# Redesigning a nanobody against hydroxymyristoyl-ACP dehydratase

The target is hydroxymyristoyl-ACP dehydratase from unclassified Acidithiobacillales.

Target sequence: MTPHTSTFRIPVTHPALPGHFPGRPVVPGAITLSEVVAAWRTYAGSSRQVLGFANVKFLSPLLPEETARIAFIDRGTEVVGFEIAVDARRVATGALRCEHG

Starting nanobody, numbered sequentially: QVQLVESGGGLVQPGGSLRLSCAASGFTSRYYVMGWYRQAPGKQRELVARFINDDSTIYADSVKGRFTISGDNAKNTVYLQMNSLKPEDTAVYYCNADDIAGIDEDDEYDYWGQGTQVTVSS

This is the structural model for those sequences.
Amino acid sequence: MTPHTSTFRIPVTHPALPGHFPGRPVVPGAITLSEVVAAWRTYAGSSRQVLGFANVKFLSPLLPEETARIAFIDRGTEVVGFEIAVDARRVATGALRCEHG
Amino acid sequence: QVQLVESGGGLVQPGGSLRLSCAASGFTSRYYVMGWYRQAPGKQRELVARFINDDSTIYADSVKGRFTISGDNAKNTVYLQMNSLKPEDTAVYYCNADDIAGIDEDDEYDYWGQGTQVTVSS
Repeated sequence: MTPHTSTFRIPVTHPALPGHFPGRPVVPGAITLSEVVAAWRTYAGSSRQVLGFANVKFLSPLLPEETARIAFIDRGTEVVGFEIAVDARRVATGALRCEHG
Repeated sequence: QVQLVESGGGLVQPGGSLRLSCAASGFTSRYYVMGWYRQAPGKQRELVARFINDDSTIYADSVKGRFTISGDNAKNTVYLQMNSLKPEDTAVYYCNADDIAGIDEDDEYDYWGQGTQVTVSS
């Protein structure tokens, strides 16, 4: 079975989170996007290298320790859609641009 | 343009079942995500279920275990099987399509159907 989903969780101790942020740090968008790329590479291997992102929208903040799910829409083209959610709450949507598939 | 055609609404007794269907036409990309929202009188529209792919579906907590969303991406169609219906499920149910990849930069809109009434009457 080829999975079209992956999960990740950013621990509150993650080095990229502000150590001095009072209350509730938010996971930076760049960290969230790096998780998308890592999940894609695990799924697709080396054959369809990521060239960049398109149309990325951050719909709600991602908090540390939340379990986020990444779902991909892959139609076998240079464009791969993705959506990130925590339960019913949408976090981000967008596309990866990839080498020829 | 994008058109969404809903069917399957109606009146049902508590504990009953209904199956909603939504067929889409006019998609300009292959990255539309479809789902169902509902709006009861006096309430805000809320997510019911969202079908991203066969391995990824999202449900509101209030419907988990009772409702099942499924899709046929080849036909641009999404279905909502609603079992064990309760009076609080009474609402207008709207089909939604959202272009998550945004390849067409002018496509800033969610698309919505006209809605289909579901009434669960004791």

All structures and binding outcomes here are computed predictions, not laboratory measurements.

## Design 1: R50Y+Y59G+I100V+G102S

Problem: Is R50Y+Y59G+I100V+G102S predicted to outperform the parent sequence, meaning the best so far (here the starting nanobody)?

Solution: No, it underperforms badly, with no reliable pose. In the parent, CDR2's R50 forms a salt bridge with target E83, while CDR3's I100 packs against target I73, G81, F82 and T93. Losing that charge or bulk could matter, but four simultaneous changes obscure the cause.

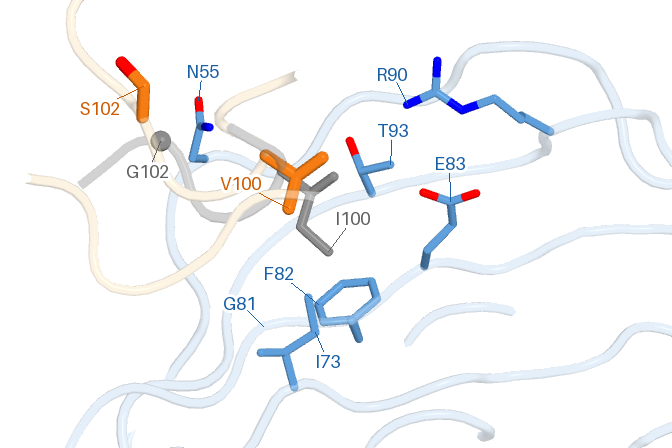
I100V and G102S overlaid on the parent's pose near target N55, I73 and F82, with old side chains gray, new ones orange and target residues blue. These views use one predicted model apiece and draw its polar contacts as dashes; the discussion ignores those that don't recur across predictions.

## Design 2: Y59T+I100A

Problem: True or false: Y59T+I100A costs the binder some predicted binding.

Solution: True, and its placement becomes uncertain. CDR2's Y59 only grazes target A88, so shrinking the well-packed I100 is the likelier cause, though this is not isolated.

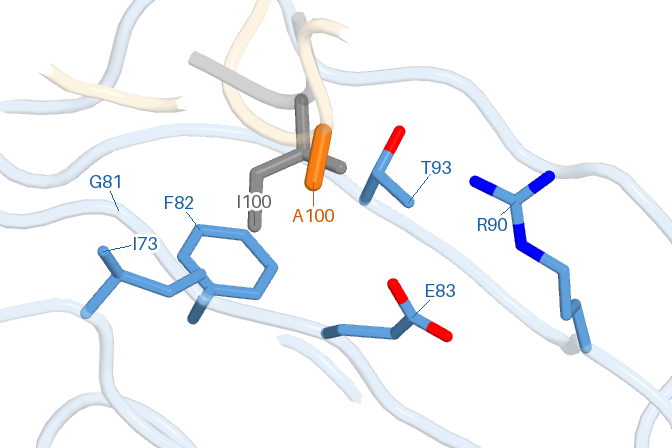
I100A with target I73, G81, F82 and T93.

## Design 3: R50A+I52T+I58L+A101F

Problem: Would the model prefer R50A+I52T+I58L+A101F over the parent sequence?

Solution: No, it strongly prefers the parent and cannot place the variant confidently. CDR2 gives up R50's charge and the isoleucines touching target A71, I73, E83 and A88. Phenylalanine may also crowd CDR3 where A101's backbone hydrogen-bonds to target N55.

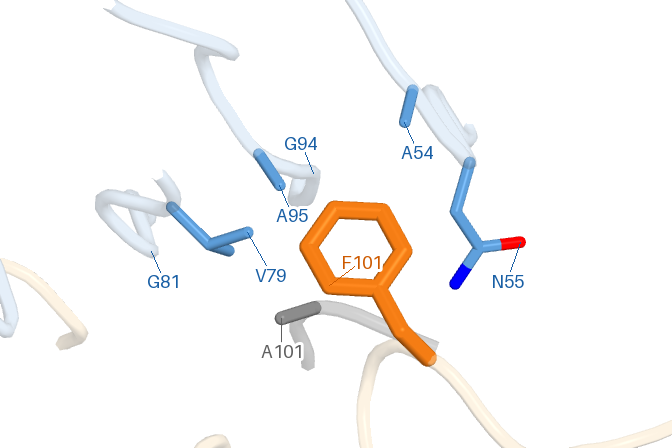
A101F overlaid on the parent's pose near target N55, V79 and G94.

## Design 4: G102L

Problem: What is the predicted verdict on G102L?

Solution: Detrimental, with no dependable pose. CDR3's G102 only brushes target N55, so the loop may need glycine's small size or backbone freedom.

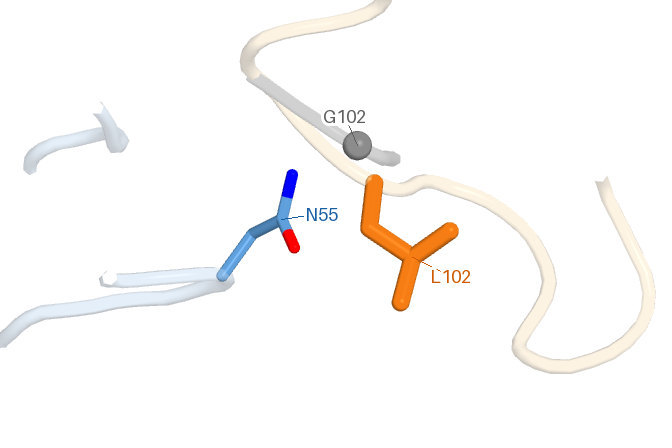
G102L with target N55.

## Design 5: D98E

Problem: Does D98E tighten or loosen the modelled complex?

Solution: It tightens it and is carried forward. Both acids form a salt bridge from CDR3 to target R90, and glutamate's longer reach may suit it better. Binder R30 also gains a hydrogen bond to target R75's backbone.

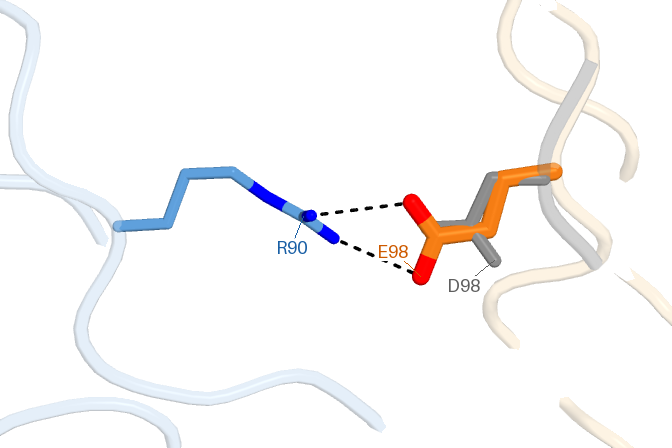
D98E with target R90.

## Design 6: I103M

Problem: Is it correct that I103M outperforms the parent sequence in predicted binding?

Solution: Correct, and it is kept. Both side chains pack against target V79 from CDR3, where flexible methionine may fit more comfortably. The gain comes despite binder R30 losing its newly acquired hydrogen bond.

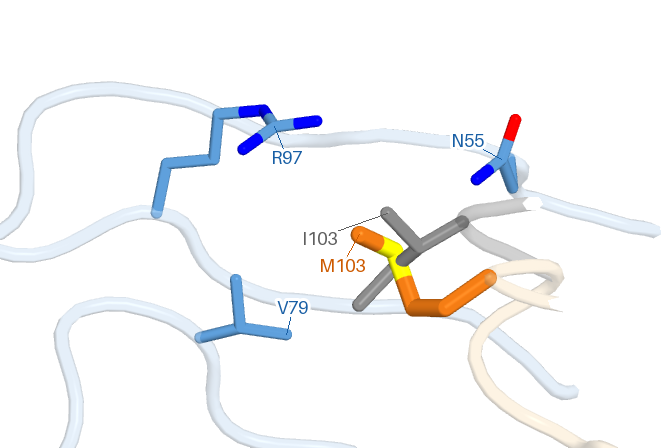
I103M with target N55, V79 and R97.

## Design 7: R30G

Problem: True or false: R30G weakens predicted binding.

Solution: True, greatly. In CDR1, R30 packs against target R75 despite their like charges and hydrogen-bonds to it through the binder's backbone. Glycine holds no steady contact here, suggesting that in this sequence the loop loses an anchor.

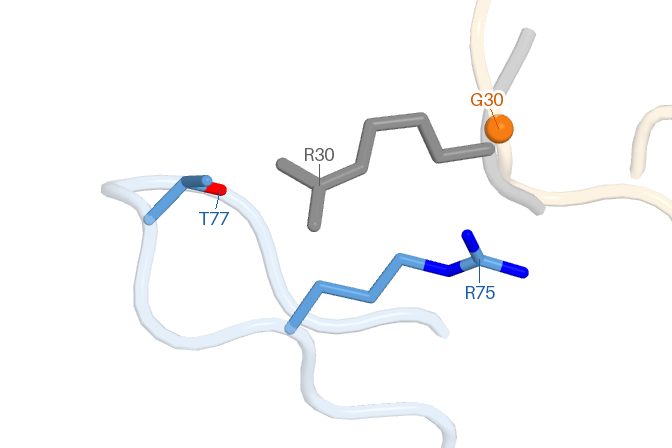
R30G with target R75 and T77.

## Design 8: A101G

Problem: Is A101G expected to engage the target better than the parent sequence?

Solution: No, far worse, without a trustworthy pose. Glycine could in principle make A101's backbone hydrogen bond to target N55, so alanine's methyl group may help hold CDR3 in shape.

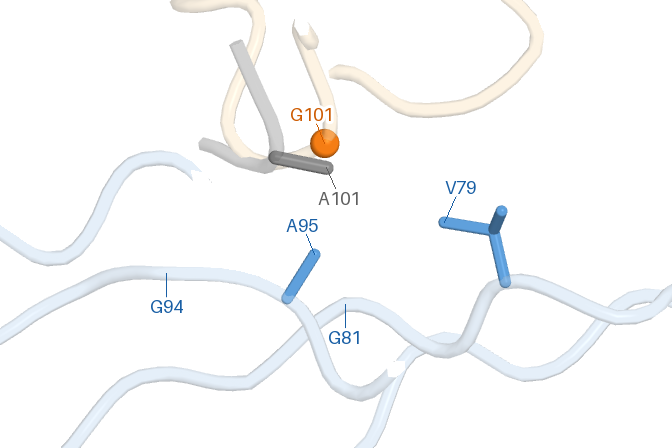
A101G with target V79, G81, G94 and A95.

## Design 9: I52L

Problem: What is the model's verdict on I52L?

Solution: Detrimental. Both isomers pack against target A71 and E83 from CDR2. However, binder I100 loses its packing on target F82 and trades its backbone bond to target G94 for one to N55. Leucine's different branching may shift how the binder sits.

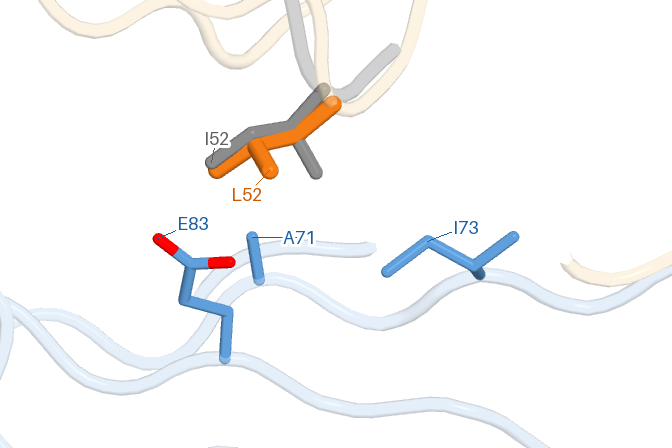
I52L with target A71, I73 and E83.

## Design 10: R30N+I100N

Problem: In the model, does R30N+I100N tighten or loosen the complex?

Solution: It loosens it greatly. N30 keeps the packing and backbone bond with target R75. N100 still touches target T93 and bonds to N55, but loses I73, G81, F82 and G94. A polar amide probably suits this largely nonpolar patch poorly, although the changes are not separated.

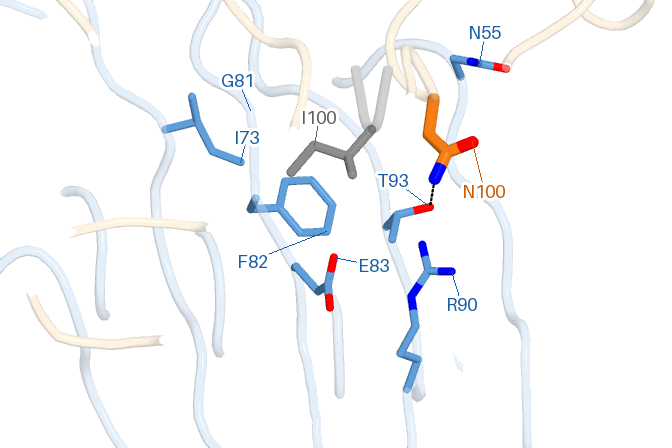
I100N with target N55, I73, F82 and T93.

## Design 11: R30G+S56A+Y59L+D110E

Problem: Does R30G+S56A+Y59L+D110E outperform the parent sequence in the model?

Solution: Yes, and all four changes are kept. Unlike in design 7, G30 retains the backbone bond to target R75, with no like charge beside it. CDR2's A56 and L59 only skim the target, and CDR3's E110 makes no steady contact. Binder I58 gains target A85, while I100 and A101 rearrange their contacts. No single change earns the credit, but R30G evidently depends on context.

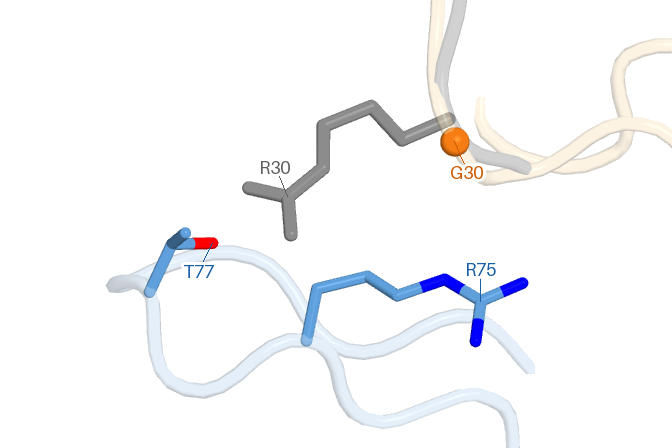
R30G with target R75 and T77.

## Design 12: D54E

Problem: True or false: D54E sacrifices some predicted binding.

Solution: True. Neither acid makes steady target contact from this CDR2 position. Binder I100 regains target I73 and G94 while losing N55, which does not readily explain the decline.

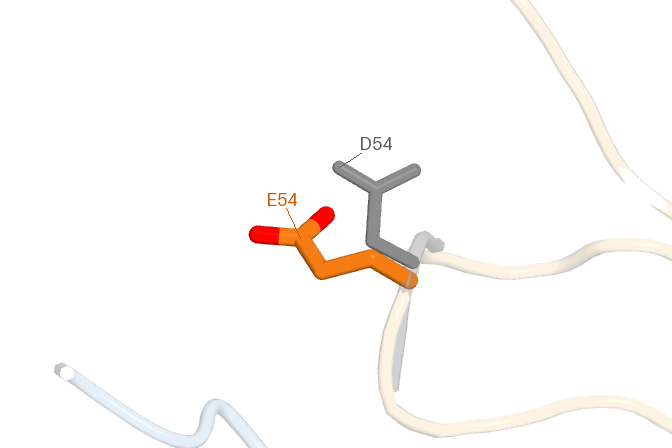
D54E, with no target residue close enough to draw.

## Design 13: I52Q+Y109T

Problem: Would I52Q+Y109T be preferred over the parent sequence for engaging the target?

Solution: Yes, it is predicted to bind better and becomes the parent. Q52 still packs against target A71, gives up I73 and hydrogen-bonds to R69 and E83. In CDR3, T109 replaces tyrosine's packing on target K57 with a hydrogen bond. Binder D54 gains a salt bridge with target R75, and binder T57 a backbone bond to target R69. Polar groups plausibly suit these charged partners, though the two changes share the credit.

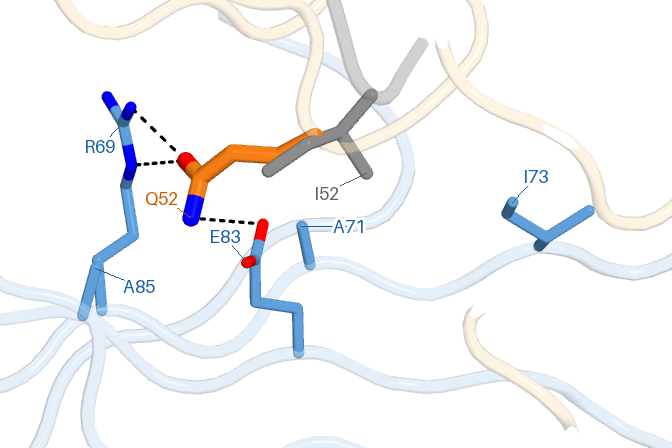
I52Q with target R69, A71, I73 and E83.

## Design 14: D54Y

Problem: What is the computed verdict on D54Y?

Solution: Strongly detrimental. Tyrosine packs against target I73 and hydrogen-bonds to R75, but D54's salt bridge with that arginine disappears, as does binder G30's backbone bond. The new contacts apparently cannot replace that grip.

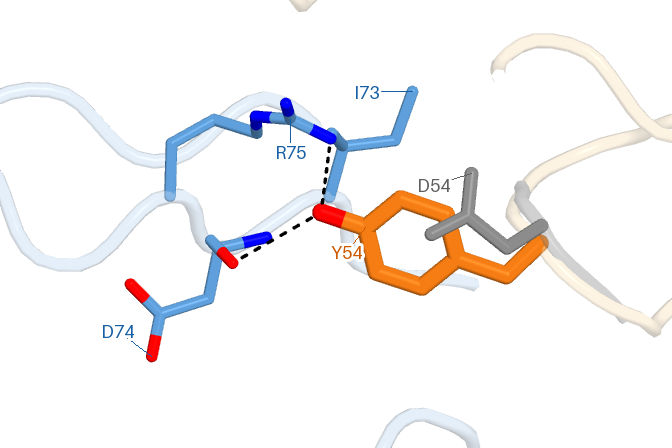
D54Y with target I73, D74 and R75.

## Design 15: G30L+I58T

Problem: Does G30L+I58T tighten or loosen the predicted complex?

Solution: It loosens it sharply, leaving no convincing pose. Leucine might disturb CDR1's backbone bond to target R75, or polar threonine might weaken CDR2's packing on target A88.

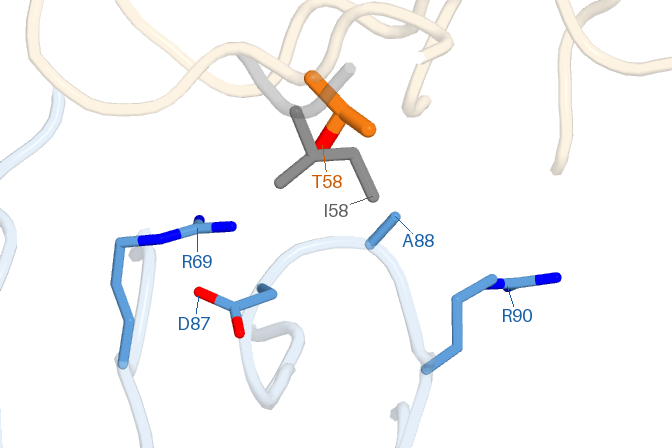
I58T with target R69, D87, A88 and R90.

## Design 16: G30R+Q52I

Problem: Is it correct that G30R+Q52I beats the parent sequence in predicted binding?

Solution: Incorrect; it underperforms. These reversions restore packing on target R75 and I73, but isoleucine cannot make Q52's hydrogen bonds to target R69 and E83. The binder's D54 salt bridge and T109 hydrogen bond also vanish, suggesting that the polar network outweighs the recovered packing.

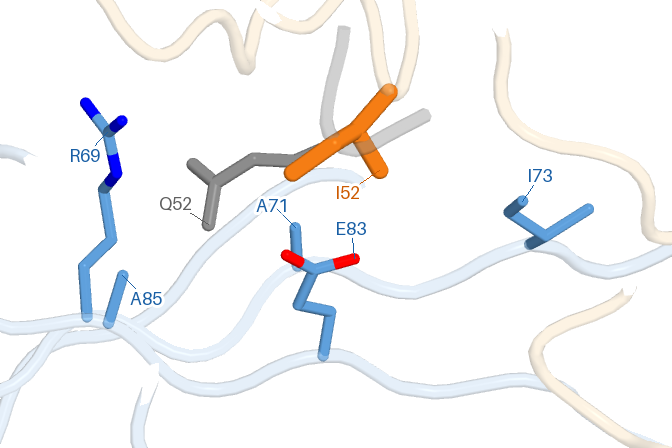
Q52I with target R69, A71, I73 and E83.

## Design 17: F51D+N53S+D54T+L59V

Problem: True or false: F51D+N53S+D54T+L59V reduces predicted binding.

Solution: True. In CDR2, S53 loses N53's hydrogen bonds to the backbone of target H4 and F72, and T54 loses the salt bridge with target R75. Positions 51 and 59 had little contact to lose. CDR3 also sheds backbone bonds, and new packing on target A85 and R90 apparently fails to compensate.

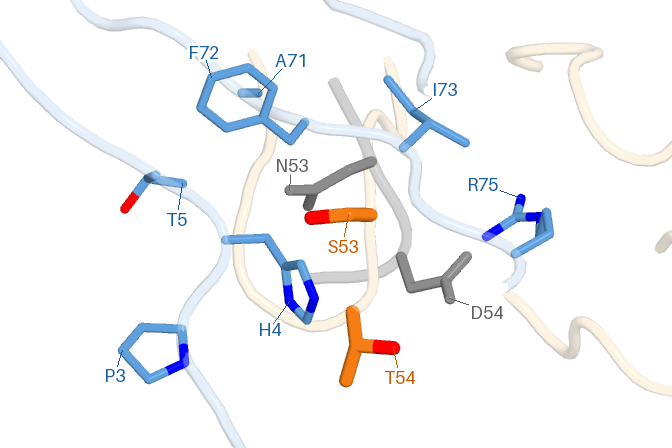
N53S and D54T with target H4, F72 and R75.

## Design 18: Y31V+I58V+E98Y+T109E

Problem: Would the model favor Y31V+I58V+E98Y+T109E over the parent sequence?

Solution: No, the parent is predicted to bind far better. CDR1's Y31 packs against target I73, R75 and V79 and hydrogen-bonds to T77 and V79's backbone, whereas valine keeps only I73. Y98 trades the salt bridge with target R90 for contact with T93, and binder G30 and D54 release target R75. These losses probably outweigh E109's new salt bridge with target K57. V58 still touches target A88.

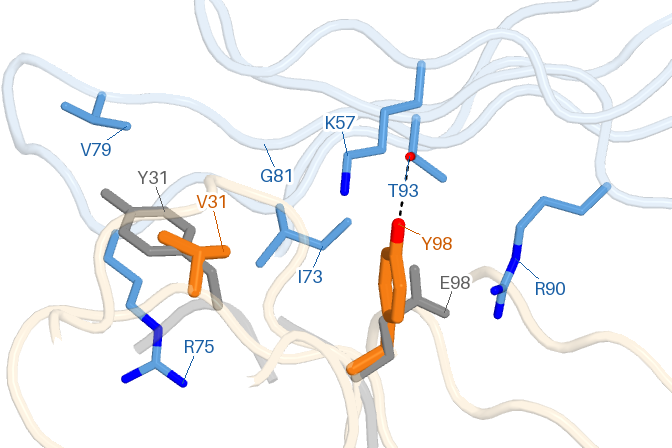
Y31V and E98Y with target I73, R75, V79, R90 and T93.

## What the predictions favor

The best overall is design 13, which carries R30G+I52Q+S56A+Y59L+D98E+I103M+Y109T+D110E. Its modelled interface is confident, and it is predicted to bind far better than the start.

Final sequence: QVQLVESGGGLVQPGGSLRLSCAASGFTSGYYVMGWYRQAPGKQRELVARFQNDDATILADSVKGRFTISGDNAKNTVYLQMNSLKPEDTAVYYCNAEDIAGMDEDDETEYWGQGTQVTVSS

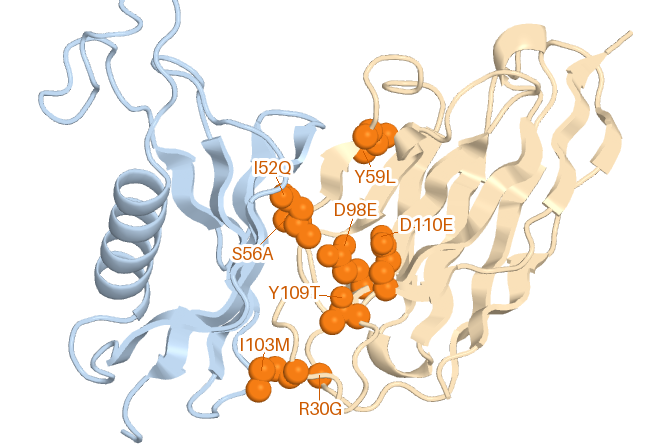
The final complex, with the target pale blue, the binder pale orange and side chains that differ from the start as orange spheres.

The predictions favor nonpolar packing across the target's strands: binder I100 against I73, F82 and T93, binder M103 against V79, and binder Y31 spanning I73 to V79 with added hydrogen bonds. Small A101 and G102 accompany these, bonding through their backbones to target N55.

Around that core, the target's charges favor acidic or polar partners: binder E98 for R90, D54 for R75, Q52 for R69 and E83, and T109 for K57. Binder N53 bonds to the target's backbone. Position 30 seems to need its backbone bond to target R75 more than a particular side chain. Support for Y31, Q52, N53, I100 and T109 comes from combined changes and is less certain.

The predictions argue against shrinking I100 or making it polar, replacing A101 with glycine, adding bulk at 102, placing leucine at 52, or trading the salt bridges at 54 and 98 for aromatic contacts.